Scientist: A lone tyrosine sits among the acidic strands of this site, on a bacterial NIF system FeS cluster assembly NifU C-terminal domain-containing protein.

The target's sequence is MVSKEAVIEALETIRPFLQRDGGDLEFVDVDENGAVYVRLLGVCGGCPISNLTLKNLIESQLAEMVEGVTEVIDLTGEE

Our starting nanobody, numbered straight along its chain, is QVQLVESGGGLVQAGGSLRLSCAASGSISDFNLMGWYRQAPGKQRELVAVIFRSGSRYYADSVEGRSTISSDNAKNTVYLQLSSLKPEDTAVYYCNALRRVDYESYDYERYWGQGTQVTVSS

In silico complex, binder last:
């Protein structure tokens, strides 16, 4: 199954790029289907269009770095 | 179609406790997660706590150590116990549920309750 530790480590490599733009992310969980749940934080975390674009970019990066990741789900509550 | 109804909000003094309830019109075992969000005046809605179908729980930093999320599948109800309440916890608290439907057509369906007001006086 998907390694929670591998996901967390991968997300830590992504965080600096978000932080440069005033954003961030927080890992919440990963389920048995490979869905990774996150919170998008900061200025970009409050923008609906930006959140969708960021979620898709994070999803693409994680799927390359971690076996079994299928999608990223944003839990900021804007959707 | 699932409906979520919150209850248990009210006025409480700082340092006090409240238990919020979220009753679902259908089986809560069908959701991948259920959780609580809150929205304070002039602020964006923010995640408070989540309970996943697996039983895993997540708490936002602002309430960690002061809250417990739990579920009762027989009653189709999720609870949020808040303690050591502070004036900054004043907000409308919303119940939320997420059901994954399809990877290709739909990632998930989200359901929202109508909210319950929590007011913490100093």
């Amino acid at each position: 199954m998907v390694s929670k530790e591998a996901v967390i480590e991968a997300l830590e490599t992504i965080r600096p790029f978000l932080q440069r733009d005033g954003g961030d992310l927080e890992f919440v969980d990963v389920d048995e289907n490979g869905a990774v749940y996150v919170r998008l934080l900061g200025v970009c975390g409050g923008c609906p269009i930006s959140n969708l674009t960021l979620k898709n970019l994070i999803e693409s990066q994680l799927a390359e770095m971690v076996e079994g990741v299928t999608e990223v789900i944003d839990l900021t509550g804007e959707e | 179609q699932v409906q979520l109804v919150e209850s248990g909000g009210g006025l409480v003094q700082a340092g006090g406790s409240l238990r919020l309830s979220c009753a679902a019109s259908g089986s809560i075992s069908d959701f991948n997660l259920m959780g609580w969000y809150r929205q304070a005046p002039g602020k964006q809605r923010e995640l408070v706590a989540v309970i996943f179908r697996s039983g895993s729980r997540y708490y936002a930093d602002s309430v960690e150590g002061r809250s417990t999320i739990s579920s009762d599948n027989a009653k189709n109800t999720v609870y949020l116990q808040l303690s050591s309440l502070k004036p900054e916890d004043t907000a409308v608290y919303y119940c939320n549920a997420l059901r994954r439907v399809d990877y290709e057509s739909y990632d998930y369906e989200r359901y929202w309750g109508q909210g319950t007001q929590v007011t913490v006086s100093s």

What lies against that tyrosine?

Colleague: Binder residues L33 and F52 both rest on it, at target position 37. All structures and binding effects here are computed, not measured, and may be mistaken.

Scientist: Quick sanity check on Y58→W/S105→Y: gain, loss, or wash?

Colleague: A predicted gain, so this becomes the template. In CDR2, Y58 hydrogen-bonds to target E26 and R39. Tryptophan gives up those bonds but lies against V28 and R39, while binder L33 picks up target L75. Position 105 makes no lasting contact either way. The broader ring may suit this patch, but neither mutation is tested alone.

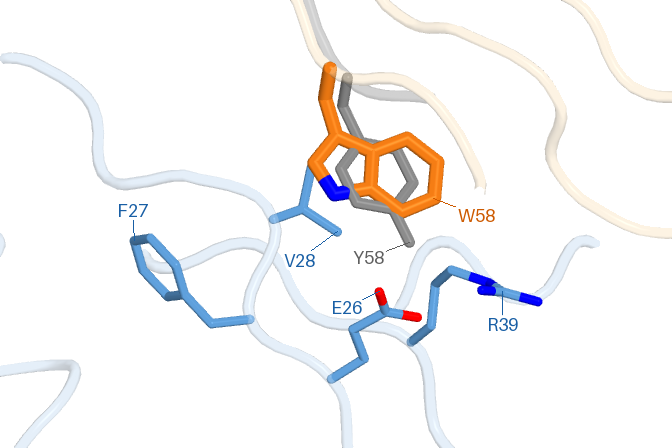
Y58→W beside target E26, F27, V28 and R39, with the old side chain gray, the new one orange and the target blue. In every panel, a dashed line is a polar contact in that particular model; the text follows the consensus of the predictions, so the two can differ.

Scientist: If the binder carried F52→L, would its binding get stronger?

Colleague: No, it is predicted to weaken sharply. F52, in CDR2, spans target V28, D29 and Y37, and with leucine no reliable binding arrangement emerges. A smaller, branched side chain probably cannot cover that surface like a flat ring.

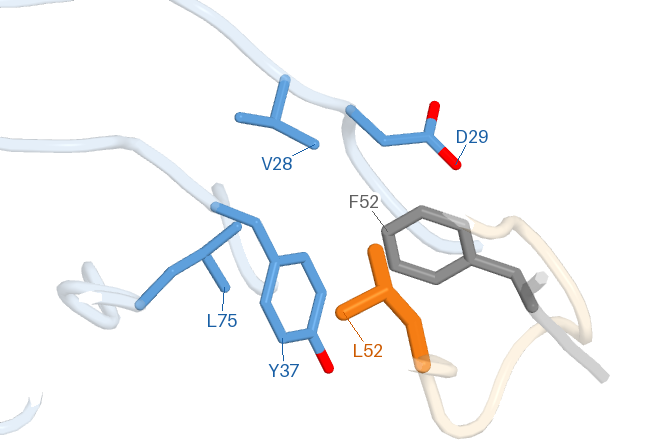
F52→L with target V28, D29, Y37 and L75.

Scientist: How's binding affected by V50→Y/Y108→L?

Colleague: Very negatively, in the prediction, with no dependable placement. Binder V50 only grazes target L75, while Y108 in CDR3 hydrogen-bonds to target E71 and leans on I73. Leucine cannot make that bond, and tyrosine at 50 may crowd the interface. Either could be responsible.

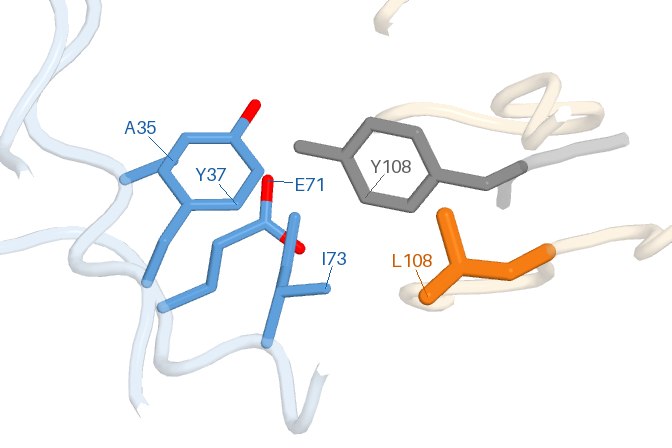
Y108→L with target A35, Y37, E71 and I73.

Scientist: Does the L98→Y/Y103→H/R110→K variant represent an improvement?

Colleague: No, a predicted regression. Within CDR3, Y98 sits more fully on target I73 and L75 than leucine does, but H103 loses a faint touch on target N33. K110 keeps neither arginine's hydrogen bond to the target's D74 backbone nor its salt bridge with E79. Those losses may outweigh the added packing.

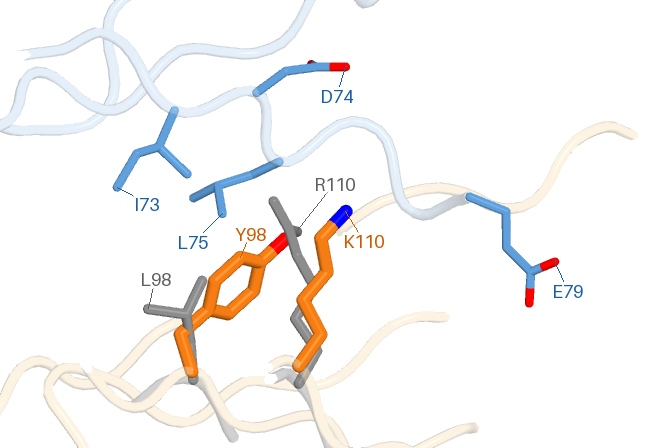
L98→Y and R110→K with target I73, D74, L75 and E79.

Scientist: Give a verdict on N32→Y/Y103→T: tighter, looser, or same binding?

Colleague: Much looser, as modelled, and the binder finds no convincing position. N32 in CDR1 only brushes target D31, N33 and Y37, and binder Y103 brushes N33. Such light contacts don't explain so large a drop.

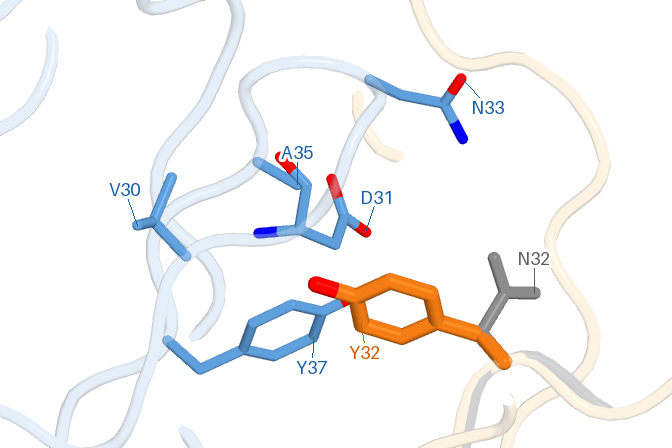
N32→Y laid onto the template's pose, near target V30, D31, N33, A35 and Y37.

Scientist: Is W58→Y/Y106→G a gain, a loss, or a wash?

Colleague: A predicted wash, so the template stays. Y58 recovers its hydrogen bonds to target E26 and R39. Glycine gives up most of Y106's packing against target T70 and E71, and binder L33 and L47 lose target L75. These effects may cancel, so tryptophan's advantage at 58 is uncertain.

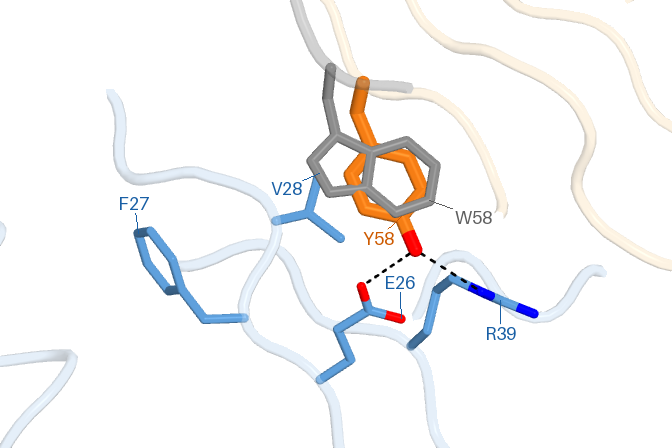
W58→Y with target E26, F27, V28 and R39.

Scientist: Would S56→G/Y103→F strengthen binding?

Colleague: No, it is expected to weaken instead. Each mutation removes a hydroxyl. S56 in CDR2 hydrogen-bonds to target D29, which glycine no longer holds, and F103 loses the slight contact with target N33. The serine bond is the clearer loss, though it isn't isolated.

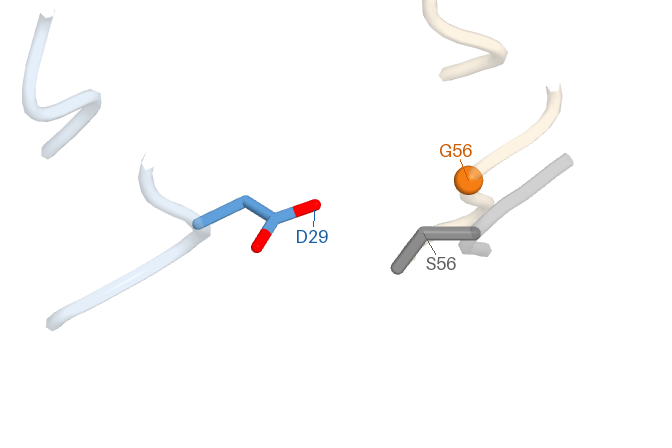
S56→G with target D29.

Scientist: What do S56→T/Y106→V do to binding?

Colleague: They lower it, by prediction. T56 keeps a hydroxyl yet merely skims target D29, perhaps because its methyl group spoils the hydrogen-bond geometry. V106 still meets target E71 but no longer T70.

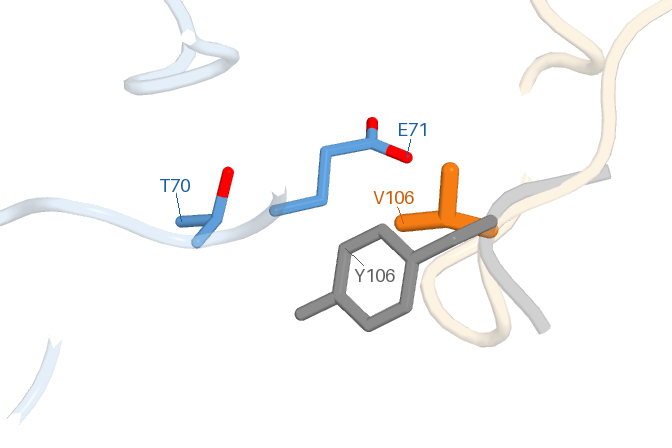
Y106→V with target T70 and E71.

Scientist: Is the D107→E variant an improvement?

Colleague: No, predicted binding is neither better nor worse. Neither acid at this CDR3 position has a steady target partner, and the charge is unchanged. The template keeps aspartate.

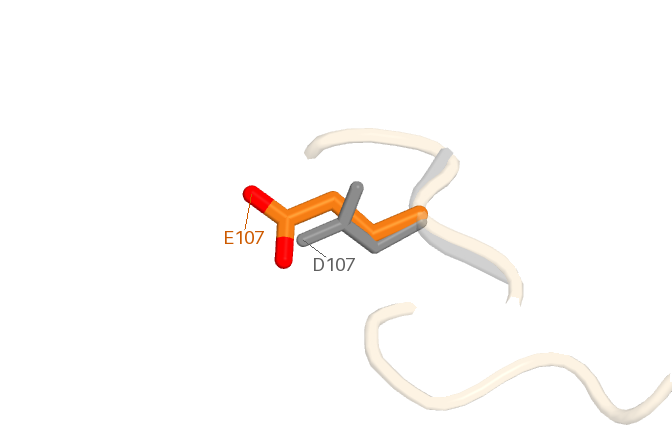
D107→E, with no target residue near enough to draw.

Scientist: Your verdict on L33→R/V50→E/R100→H?

Colleague: Far looser in the model, with no trustworthy complex. Binder L33 lies against target Y37 and L75, and V50 borders L75, so two charges land on a greasy patch. Histidine, shorter and mostly neutral, is also a poor substitute in R100's salt bridge with target E71. Any of these could hurt.

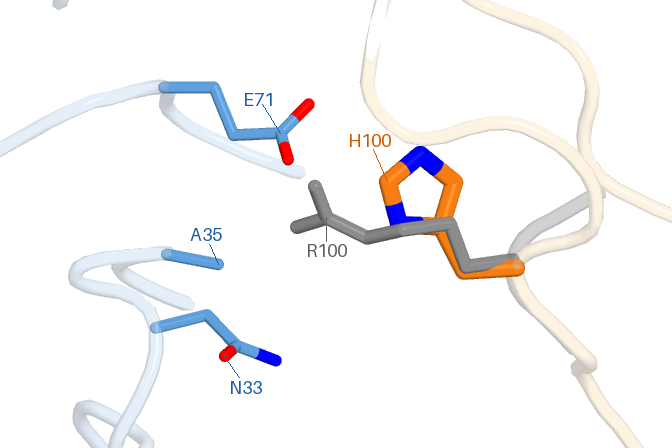
R100→H laid onto the template's pose, near target N33, A35 and E71.

Scientist: Quick check on F52→M/R110→H: which way does it go?

Colleague: A large predicted loss, again without a credible placement. Methionine removes the ring covering target V28, D29 and Y37, and histidine lacks arginine's reach toward target D74 and E79. The earlier leucine result makes position 52 a suspect, but both may contribute.

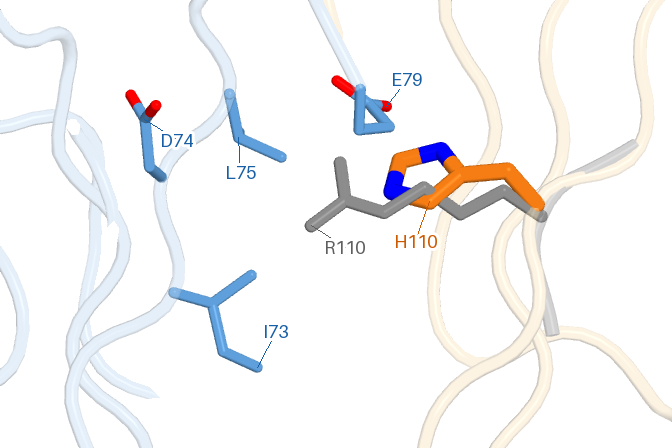
R110→H laid onto the template's pose, near target I73, D74, L75 and E79.

Scientist: If the binder carried Y106→K, would it bind more strongly?

Colleague: Yes, it is predicted to, and this becomes the template. Tyrosine simply rests on target T70 and E71. Lysine stays against E71, hydrogen-bonds to the T70 backbone and forms a salt bridge with E59 on a target helix. Binder Y108 loses its packing on E71, but a long, positive side chain seems well matched to this acidic corner.

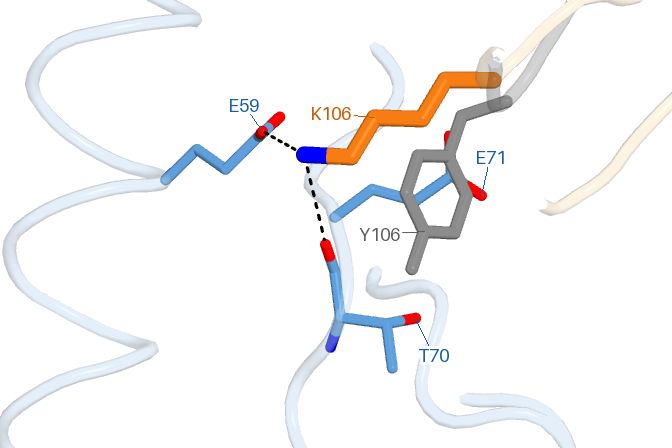
Y106→K with target E59, T70 and E71.

Scientist: How does binding respond to S56→T/W58→I/R110→K?

Colleague: Very negatively, the prediction says, and no pose is dependable. Isoleucine replaces the broad ring over target V28 and R39. The other mutations disturb hydrogen-bond donors to target D29 and the D74 backbone, and both appear in earlier variants predicted to be weaker. The blame can't be divided.

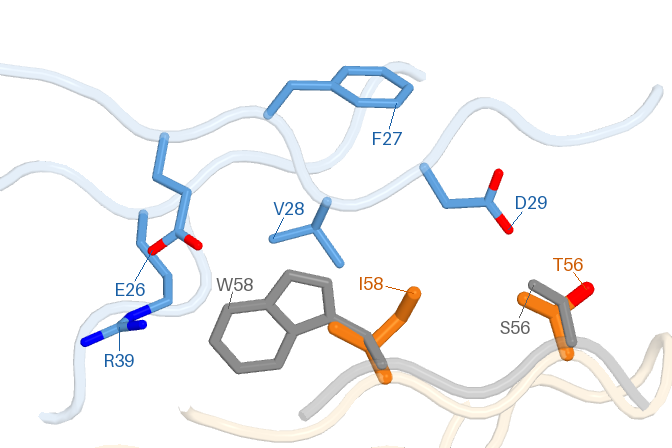
W58→I and S56→T with target E26, F27, V28, D29 and R39.

Scientist: Does L33→N/F52→Y/K106→S improve binding?

Colleague: No, it is a steep predicted regression, leaving the binder's position unresolved. Both side chains resting on target Y37 become more polar, and serine is too short and uncharged to replace the salt bridge to target E59. This doesn't tell us whether tyrosine alone would be tolerated at 52.

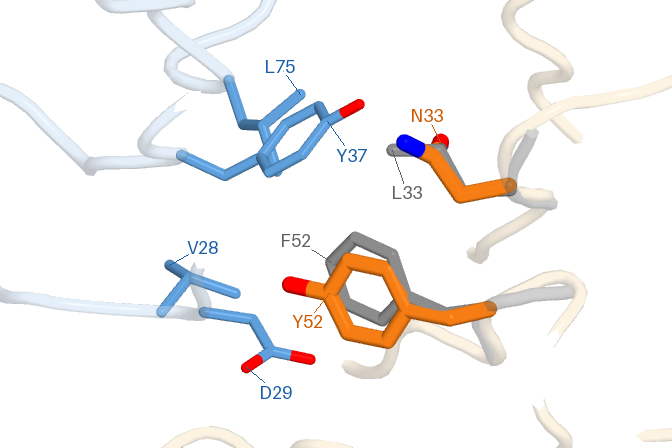
F52→Y and L33→N laid onto the template's pose, near target V28, D29, Y37 and L75.

Scientist: And F52→L on the current template: tighter, looser, or the same?

Colleague: Looser, as computed. This time the binder settles into a shifted pose, where leucine keeps target Y37 but loses V28 and D29. Binder V50 and W58 move onto target L75, and S56 presses against D29. Meanwhile, the binder's own Y37 leaves target L75, and its L47 leaves R39. Phenylalanine apparently helps hold the whole interface in register.

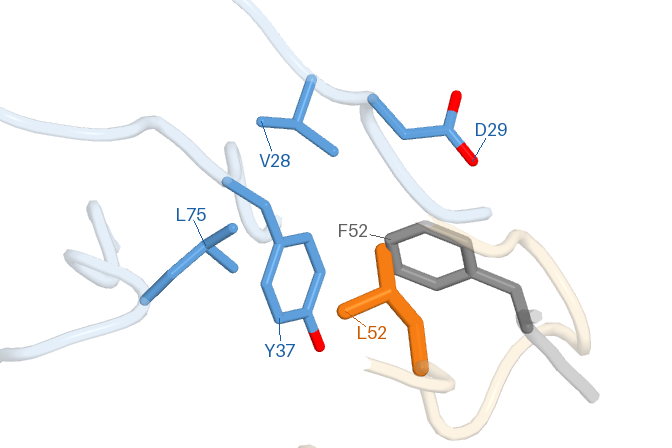
F52→L with target V28, D29, Y37 and L75.

Scientist: Gain, loss, or wash for F31→L/N32→E/V101→L?

Colleague: A predicted gain, and it becomes the template. Binder positions 31 and 101 have no stable target contact before or after. E32 trades a light touch on target Y37 for a place near target D31, where like charges should repel. Elsewhere, binder L98 settles onto target I73, and Y103 hydrogen-bonds to D31. The loops may be repositioning, but the mutated residues' own contacts don't explain the gain.

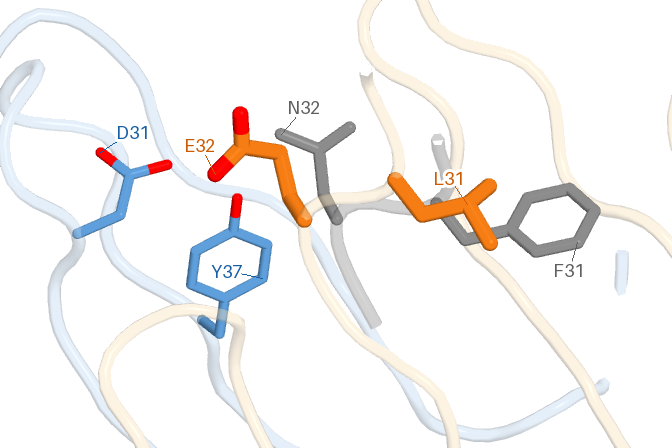
N32→E and F31→L with target D31 and Y37.

Scientist: Which design comes out best overall?

Colleague: That one, carrying F31→L/N32→E/Y58→W/V101→L/S105→Y/Y106→K. It is predicted to bind far better than the start, although the modelled interface is only moderately certain.

Its sequence is QVQLVESGGGLVQAGGSLRLSCAASGSISDLELMGWYRQAPGKQRELVAVIFRSGSRWYADSVEGRSTISSDNAKNTVYLQLSSLKPEDTAVYYCNALRRLDYEYKDYERYWGQGTQVTVSS

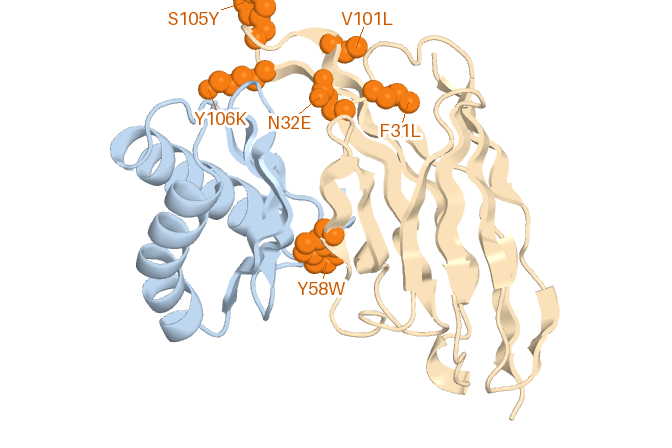
The final complex, with the target pale blue, the binder pale orange and the side chains that differ from the start as orange spheres.

Scientist: So what does this target want from a binder?

Colleague: The predictions favor a hydrophobic center with polar partners around it. The center has phenylalanine at binder 52 over target V28 and Y37, leucine at 33, and an aromatic ring at 58 against target V28 and R39. Framework Y37, L47 and W112 cover the target's L75 to G77 stretch, and L98 and Y108 cover its I73.

Around that, they favor positive side chains facing target acids, with K106 reaching E59 and R100 reaching E71. Hydroxyls suit the rest of the rim, S56 for target D29 and Y103 for target D31 and N33.

Avoid leucine at 52, the clearest warning. Variants that put polar residues at 33, enlarge or charge 50, or replace S56 or R110 are also predicted to bind worse, though those mutations always come with others.